# Side-chain changes in a nanobody against 6-phosphogluconolactonase

The target was 6-phosphogluconolactonase from an unclassified Candidatus Saccharibacteria organism.

Target sequence: MNSLQIFENKQDLANEAAKRAVDILQEATLQYGSATWVLAGGTTPELAYKVIATTYLDSLDWSKVMFVMGDERIAPLTSSDNNWHAAEAALLRHIPDATFLRPKSDQSAEVARDDYIMQLESLPKNASGQPRLDLVWLGVGEDGHTLSLFPGHPDFTQTDRLVIAVHNSPKPPSNRISLTLHALMSAEYCDILAAGEGKADALSQALQPDNLLPIAQAARATSASWLIDTAAASRLT

Starting nanobody, numbered sequentially rather than by an antibody scheme: QVQLQESGGGLVQAGGSLRLSCAASGNISSNYPMGWYRQAPGKEREFVAAIFRGDTTNYADSVKGRFTISRDNAKNTVYLQMNSLKPEDTAVYYCASISLGYWGQGTQVTVSS

Folding the sequences together gives this model.
């Protein structure tokens, strides 16, 4: 069963997420000689990136870490909508020795998708031949989406591709690329980060057995740990 | 402009060896992950080998143990040593700067039985 931790506030959540990330990545570099971390956008991951940049910058050999983005908006590379740009500002600019597998978000979704699949296929593999994802961070949308896998968009459950192009996203920008549930199945660890009362309805549904929201399916596929704050837990019983 | 130039391809008998080279302009080979991909006739391009910062390497299962990727940062050059070649290794081999998306023109490797 997935674990659930409830934190008093968003900062306490971010502090634990940051510590867990560093510990998981360090263990992977010791065990495998490398670590692959799938990043998330959003204000909670950004706060945790800043904790790493201020507290844990010297805790890892970052030259052994490969960074991947779980989903990306098709938008200019410096747009405020760009997940990578936000992660770079908060953390990645401080660790130039790492490997950055950045989506080509300034291309069409189809070009960016095909390019990102080729980048991911170069990553170190697990025993089944899939890219080994040592840590995956997932966020939760108020509608229960994660990555850019939205309710009512069944394509994410019916593909063995690592990356899909997403059009007509319910939230702007409408064009995106996203890792798939198939890609996530190789995750060694997955942490779901959700803060704020706006997430409470989605979380109360997603934690029900056999729920079909994208985040619920991703949580089962990865045996994820849920890291949420009291506001996001406000509708749990 | 970044240019990647492959060399060292050719015809070789099964069981033989070849060494491919990829000369990169600038400091690309030391600063970015570099890799080799290949495309056989009628097939999609597939991953062969990668070398990352920190000297981490990765190989497709079909070549593991037979192929070795390496680099010489002083020469801005990436190598693929291919041993124990098989007819199924016949393909056009492409050098790539994986994260930057630059590709070479490709070099033909043909392994005769």
């Amino acid at each position: 069963m997935n674990s659930l931790q409830i934190f008093e506030n968003k900062q306490d959540l971010a502090n634990e997420a940051a510590k867990r990330a560093v510990d998981i990545l360090q263990e992977a570099t010791l065990q495998y000689g490398s670590a692959t971390w799938v990043l998330a956008g959003g204000t909670t991951p950004e706060l945790a990136y800043k904790v790493i940049a201020t507290t844990y910058l010297d805790s890892l050999d970052w030259s052994k870490v490969m960074f991947v983005m779980g989903d990306e908006r098709i938008a200019p590379l410096t747009s405020s909508d760009n997940n990578w740009h936000a992660a770079e500002a908060a953390l990645l600019r401080h660790i130039p020795d790492a490997t950055f597998l950045r989506p080509k978000s300034d291309q069409s979704a189809e070009v960016a998708r095909d390019d990102y699949i080729m980048q991911l296929e170069s990553l170190p593999k697990n025993a089944s031949g899939q890219p080994r994802l040592d840590l995956v961070w997932l966020g939760v949308g108020e509608d229960g989406h994660t990555l850019s896998l939205f309710p009512g968009h069944p394509d994410f459950t019916q593909t063995d591709r690592l990356v899909i192009a997403v059009h007509n996203s319910p939230k702007p920008p409408s064009n995106r690329i996203s890792l798939t549930l198939h890609a996530l199945m190789s995750a060694e660890y997955c942490d779901i980060l959700a803060a704020g009362e706006g997430k409470a309805d989605a979380l109360s549904q997603a934690l029900q057995p056999d729920n079909l929201l994208p985040i619920a399916q991703a949580a089962r596929a990865t045996s994820a740990s849920w890291l949420i704050d009291t506001a996001a837990a406000s509708r749990l019983t | 402009q970044v240019q990647l130039q492959e060399s060292g391809g050719g015809l070789v008998q099964a069981g033989g060896s070849l060494r491919l080279s990829c000369a990169a302009s600038g400091n690309i080979s030391s600063n970015y992950p570099m890799g080799w991909y290949r495309q056989a006739p009628g097939k999609e391009r597939e991953f062969v080998a990668a070398i990352f910062r920190g000297d981490t390497t990765n190989y497709a299962d079909s070549v593991k143990g037979r192929f070795t990727i390496s680099r010489d940062n002083a020469k801005n050059t990436v190598y693929l040593q291919m041993n124990s070649l098989k007819p199924e290794d016949t393909a056009v081999y492409y050098c790539a700067s994986i994260s930057l998306g630059y590709w070479g023109q490709g070099t033909q490797v043909t392994v005769s039985s």

All structures and binding outcomes below are computer predictions, not measurements.

Round 1. For the Ile98Ala variant, the predicted binding affinity declined sharply. In the parent sequence, Ile98 of CDR3 lay against the target's helical residues Gln119 and Ser122, whereas the variant could not be placed reliably on the target. Alanine's lone methyl group was probably too small to preserve that packing.

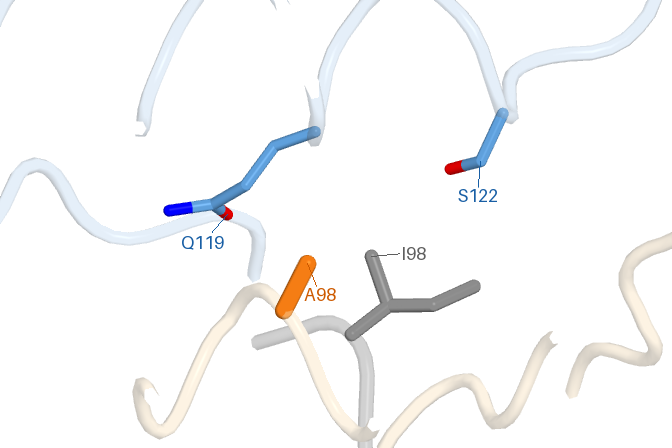
Ile98Ala beside target Gln119 and Ser122, with the old side chain in gray, the new one in orange and target residues in blue. Here and below, any dashes link polar atoms that lie close in one sampled model; some don't hold up in repeat predictions, and the text doesn't count them.

Round 2. When introduced into this binder, Phe52Asn/Asn58Met/Ser99Trp severely impaired predicted binding. In CDR2, Phe52 had rested on target Met66, Thr99, Ser122 and Pro124, and Asn58 had hydrogen-bonded to the backbone of target Ser122 and Leu123. In CDR3, the backbone of Ser99 had bonded to target Lys104. No dependable complex emerged. Lost nonpolar surface, lost hydrogen bonds or tryptophan's bulk could each have been responsible.

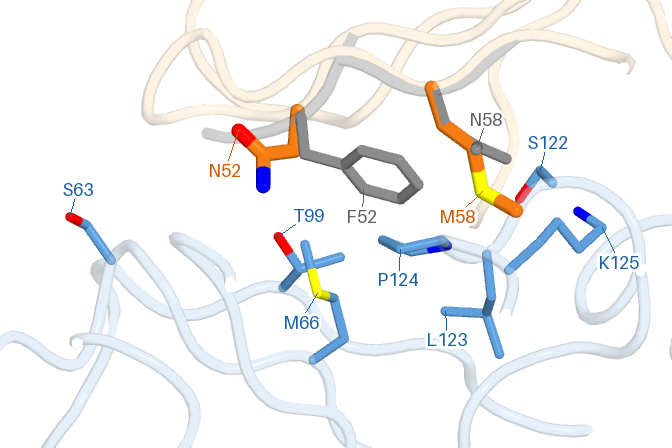
Asn58Met and Phe52Asn, laid onto the parent's pose, near target Met66, Thr99, Ser122, Leu123 and Pro124.

Round 3. Within the binder, the Arg53Asn/Asn58Lys/Ile98Pro change greatly decreased its predicted affinity, leaving the binding mode uncertain. Arg53 of CDR2 had formed a salt bridge with target Asp97 and a hydrogen bond to the backbone of target Pro96. Asparagine lacks that charge and reach, lysine replaced the neutral amide at position 58, and proline may have distorted CDR3. These effects could not be separated.

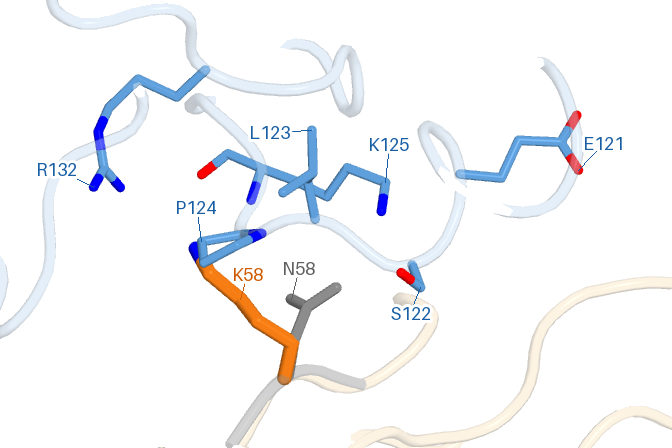
Asn58Lys, laid onto the parent's pose, near target Ser122, Leu123, Pro124 and Lys125.

Round 4. For the Pro33Ile/Phe52Leu/Leu100Met variant, computed affinity fell steeply. Pro33 of CDR1 had sat against target Thr99, next to Phe52, while Leu100 of CDR3 only grazed target Lys104. All three replacements were nonpolar, yet no convincing complex was found. Side-chain shape or proline's hold on the loop may therefore have mattered beyond hydrophobicity.

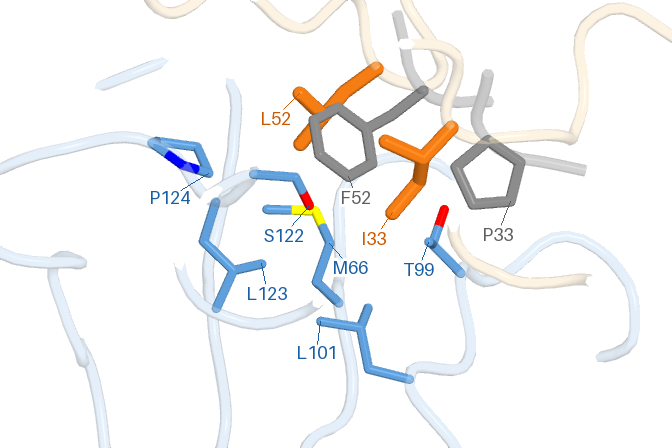
Phe52Leu and Pro33Ile near target Met66, Thr99, Leu101 and Ser122.

Round 5. Introducing Thr56Asp strongly impaired predicted binding. Thr56 of CDR2 had touched Met66, on a target strand, and the variant had no well-defined placement. A carboxylate is costly to strip of water, which probably made it a poor neighbor for the methionine.

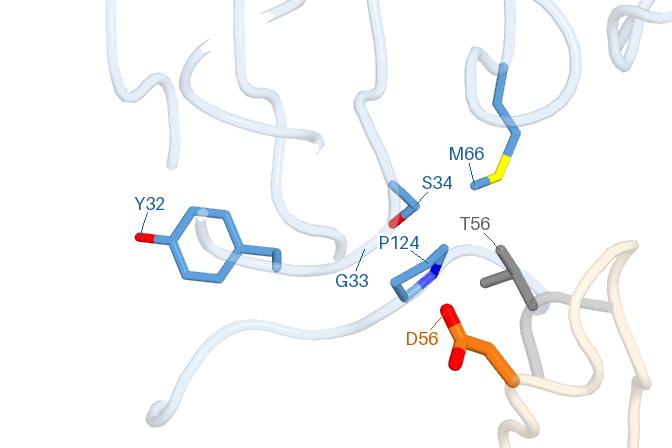
Thr56Asp near target Gly33, Ser34, Met66 and Pro124.

Round 6. The Arg53Lys/Ile98Gln/Ser99Tyr change greatly decreased the binder's expected affinity, and the new contacts could not be established. Lysine kept the charge that had paired with target Asp97, but not arginine's broad hydrogen-bonding group. Glutamine put a polar group where Ile98 had packed on the target helix, and tyrosine greatly enlarged position 99. The loss at position 98 was a plausible contributor given round 1, but it was not isolated.

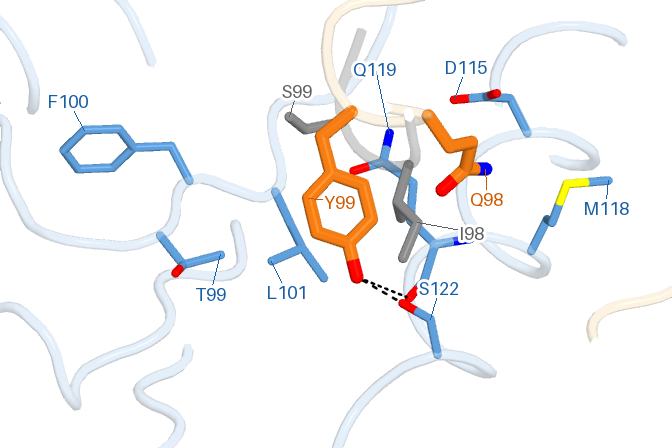
Ser99Tyr and Ile98Gln near target Phe100, Leu101, Met118, Gln119 and Ser122.

Round 7. For the Gly54Leu/Asn58Thr variant, predicted affinity held roughly steady. In CDR2, Leu54 reached target Lys64, where glycine had only brushed Ser63. Thr58 still lay against target Leu123 and Pro124 and bonded to the Ser122 backbone, but lacked asparagine's bond to Leu123. Binder Arg53 moved its backbone-directed hydrogen bond from target Pro96 to Asp97. Binder Thr56 lost touch with target Met66, and binder Ser99 lost its bond to target Lys104. Gains and losses may have canceled, and the parent sequence was retained.

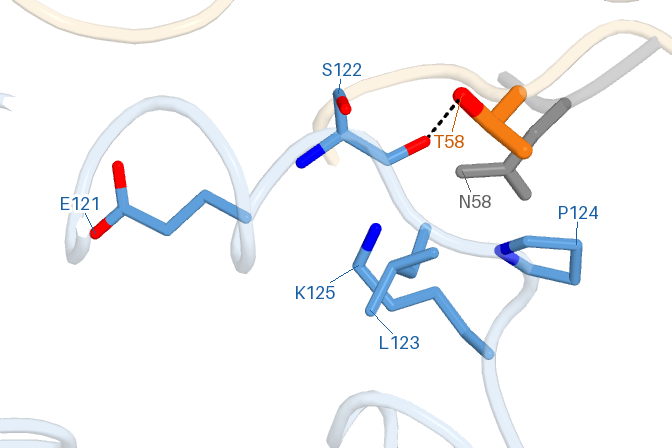
Asn58Thr beside target Ser122, Leu123 and Pro124.

Round 8. When introduced together, Phe52Glu/Thr56Tyr severely impaired modelled binding and gave no trustworthy complex. Both original side chains had contacted target Met66. Glutamate brought a charge to this largely nonpolar patch and tyrosine brought a large ring, and either could have disrupted it.

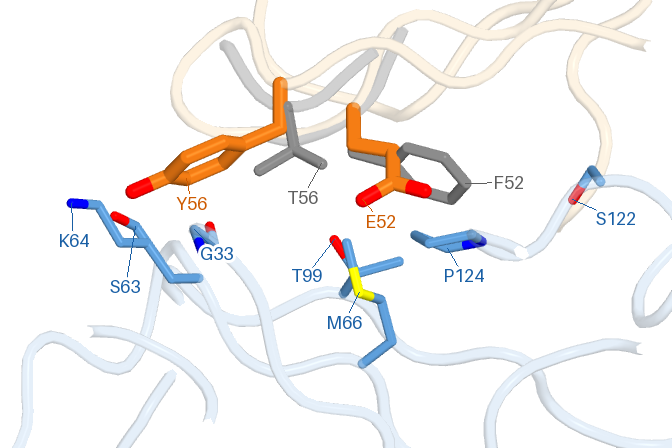
Phe52Glu and Thr56Tyr, laid onto the parent's pose, near target Lys64, Met66, Thr99 and Pro124.

Round 9. Within the binder, the Thr56Ile change increased its predicted affinity. Threonine had contacted only target Met66, whereas isoleucine also reached Ser34 and Lys64. The hydrogen bond from binder Arg53 again shifted from the target's Pro96 backbone to that of Asp97. Isoleucine keeps threonine's branched shape but is slightly larger and wholly nonpolar, so it probably filled this site better. This variant became the parent sequence.

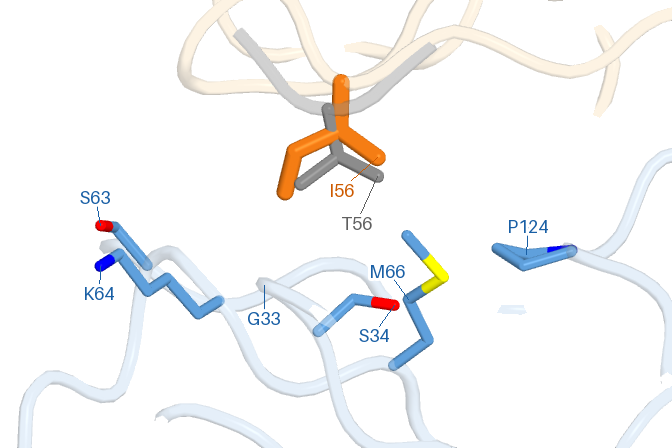
Thr56Ile near target Ser34, Lys64 and Met66.

Round 10. For the Phe52Tyr/Ile98Thr variant, predicted affinity dropped sharply, and its position on the target was unresolved. Tyrosine added a hydroxyl to the ring that had rested on target Met66, Thr99 and Ser122. Threonine offered less nonpolar surface than isoleucine to target Gln119 and Ser122. Either change might have spoiled a close fit.

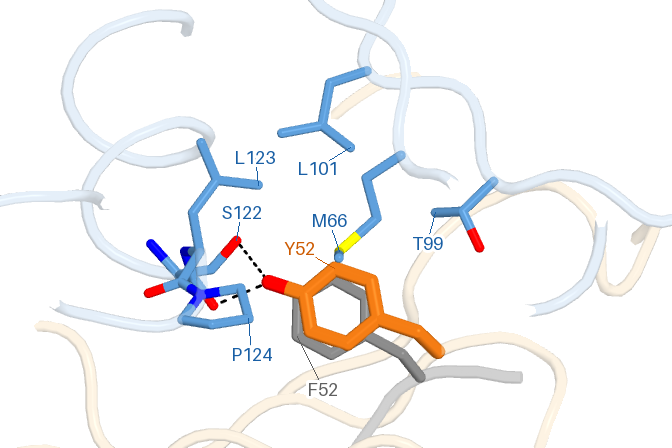
Phe52Tyr near target Met66, Thr99, Leu101 and Ser122.

Round 11. When introduced into this binder, Phe52Met/Arg53Phe improved predicted binding. Met52 kept phenylalanine's contacts with target Met66, Thr99 and Ser122, perhaps because its flexible chain adapted to the same space. Phe53 gave up arginine's salt bridge and hydrogen bond with target Asp97 but still lay against Ser63 and Asp97. It also reached target Ala98 and Thr99, bonding to the latter through its own backbone. The salt bridge was thus dispensable here, although the gain could not be assigned to either change. Both were carried forward.

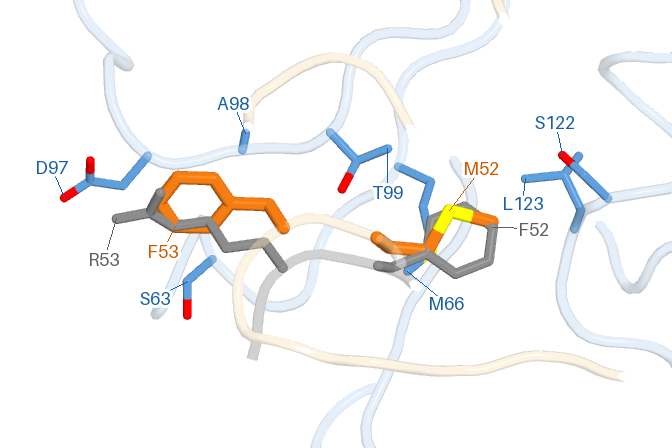
Arg53Phe and Phe52Met near target Ser63, Met66, Asp97, Ala98, Thr99 and Ser122.

Round 12. The Ile56Tyr change greatly decreased the binder's computed affinity. Isoleucine had fitted among target Ser34, Lys64 and Met66, but tyrosine yielded no credible arrangement. Together with rounds 5 and 9, this suggested a site suited to a compact nonpolar side chain, with little room for a phenol ring.

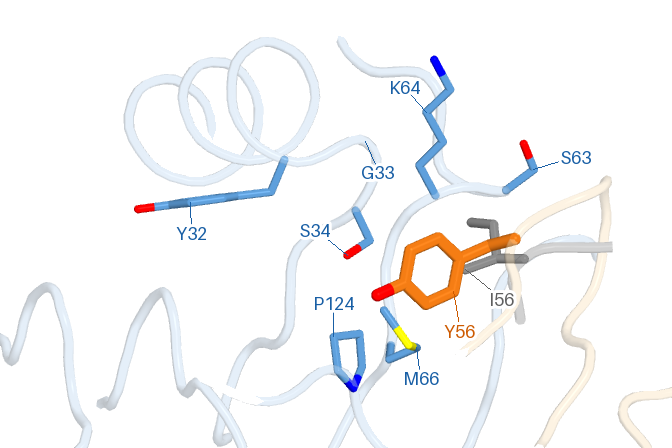
Ile56Tyr near target Ser34, Lys64 and Met66.

Round 13. For the Met52Tyr/Ser99Tyr variant, predicted affinity declined steeply, with no reliable structure of the complex. In the parent sequence, Met52 covered target Met66, Thr99 and Ser122, while Ser99 hydrogen-bonded to target Gln119 and the backbone of target Phe100. Tyrosine may have crowded either site or failed to reproduce serine's short-range bonds.

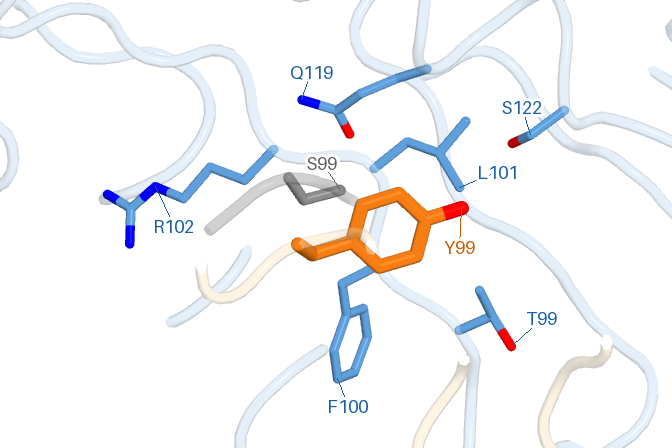
Ser99Tyr near target Phe100, Leu101, Arg102 and Gln119.

Round 14. When introduced into this binder, Asn31Met/Phe53Arg/Leu100Asp greatly improved predicted binding. Asn31 of CDR1 had hydrogen-bonded to the backbone of target Pro96, Ala98 and Phe100, whereas Met31 made no consistent contact. The restored Arg53 bonded to the Pro96 and Ala98 backbone, packed against Asp97 and Ala98, and kept its own backbone bond to Thr99. Binder Gly54 gained a backbone bond to target Lys64. Asp100, like leucine, scarcely met target Lys104, so any attraction between their charges remained speculative. Removing Asn31 may have freed backbone partners for Arg53, but the contacts did not fully explain the size of the gain. All three changes were kept.

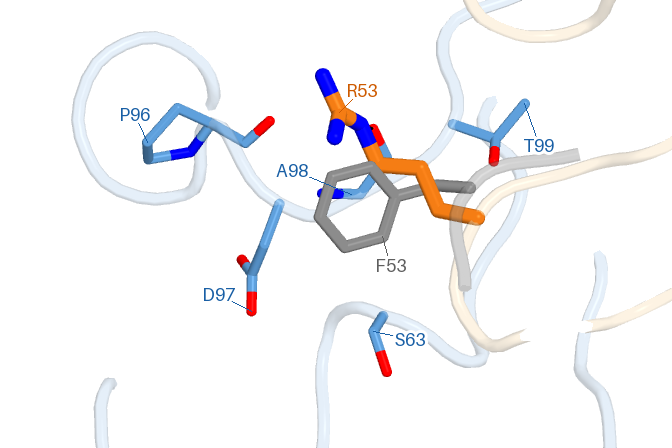
Phe53Arg near target Ser63, Pro96, Asp97, Ala98 and Thr99.

The round 14 variant was the best design overall. It differed from the start by Asn31Met/Phe52Met/Thr56Ile/Leu100Asp, had a confidently modelled interface and was predicted to bind far better.

Final sequence: QVQLQESGGGLVQAGGSLRLSCAASGNISSMYPMGWYRQAPGKEREFVAAIMRGDITNYADSVKGRFTISRDNAKNTVYLQMNSLKPEDTAVYYCASISDGYWGQGTQVTVSS

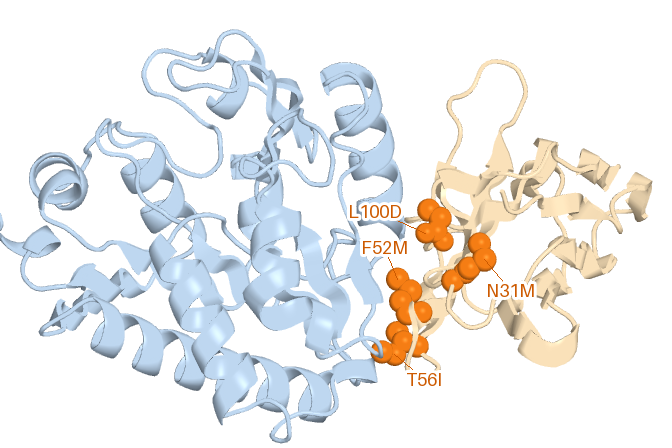
The final complex, with the target in pale blue, the binder in pale orange and side chains that differ from the start as orange spheres.

Against this target, the predictions favored nonpolar packing around Met66 and the Met118–Ser122 helix, bordered by hydrogen bonds to the target backbone. The clearest preferences, each tested by single changes, were for binder Ile56 over threonine, aspartate or tyrosine, and for Ile98 over alanine. Position 52 accepted methionine or phenylalanine against target Met66 and Thr99, with binder Pro33 also meeting Thr99. Framework Tyr37, Phe47 and Trp103 contacted the helix but were never varied.

Along the border, the predictions favored Arg53 bonding to the target's Pro96–Ala98 loop, in company with Met31 and Asp100, although phenylalanine also served at position 53. They supported a small polar residue at 58, asparagine or threonine, for the backbone around target Ser122, and keeping Ser99 near target Phe100 and Lys104. They argued against charge or a large ring at 56 and against shrinking 98. Polar residues or leucine at 52, long side chains at 58 and aromatics at 99 also appeared unfavorable, but only in combination with other changes.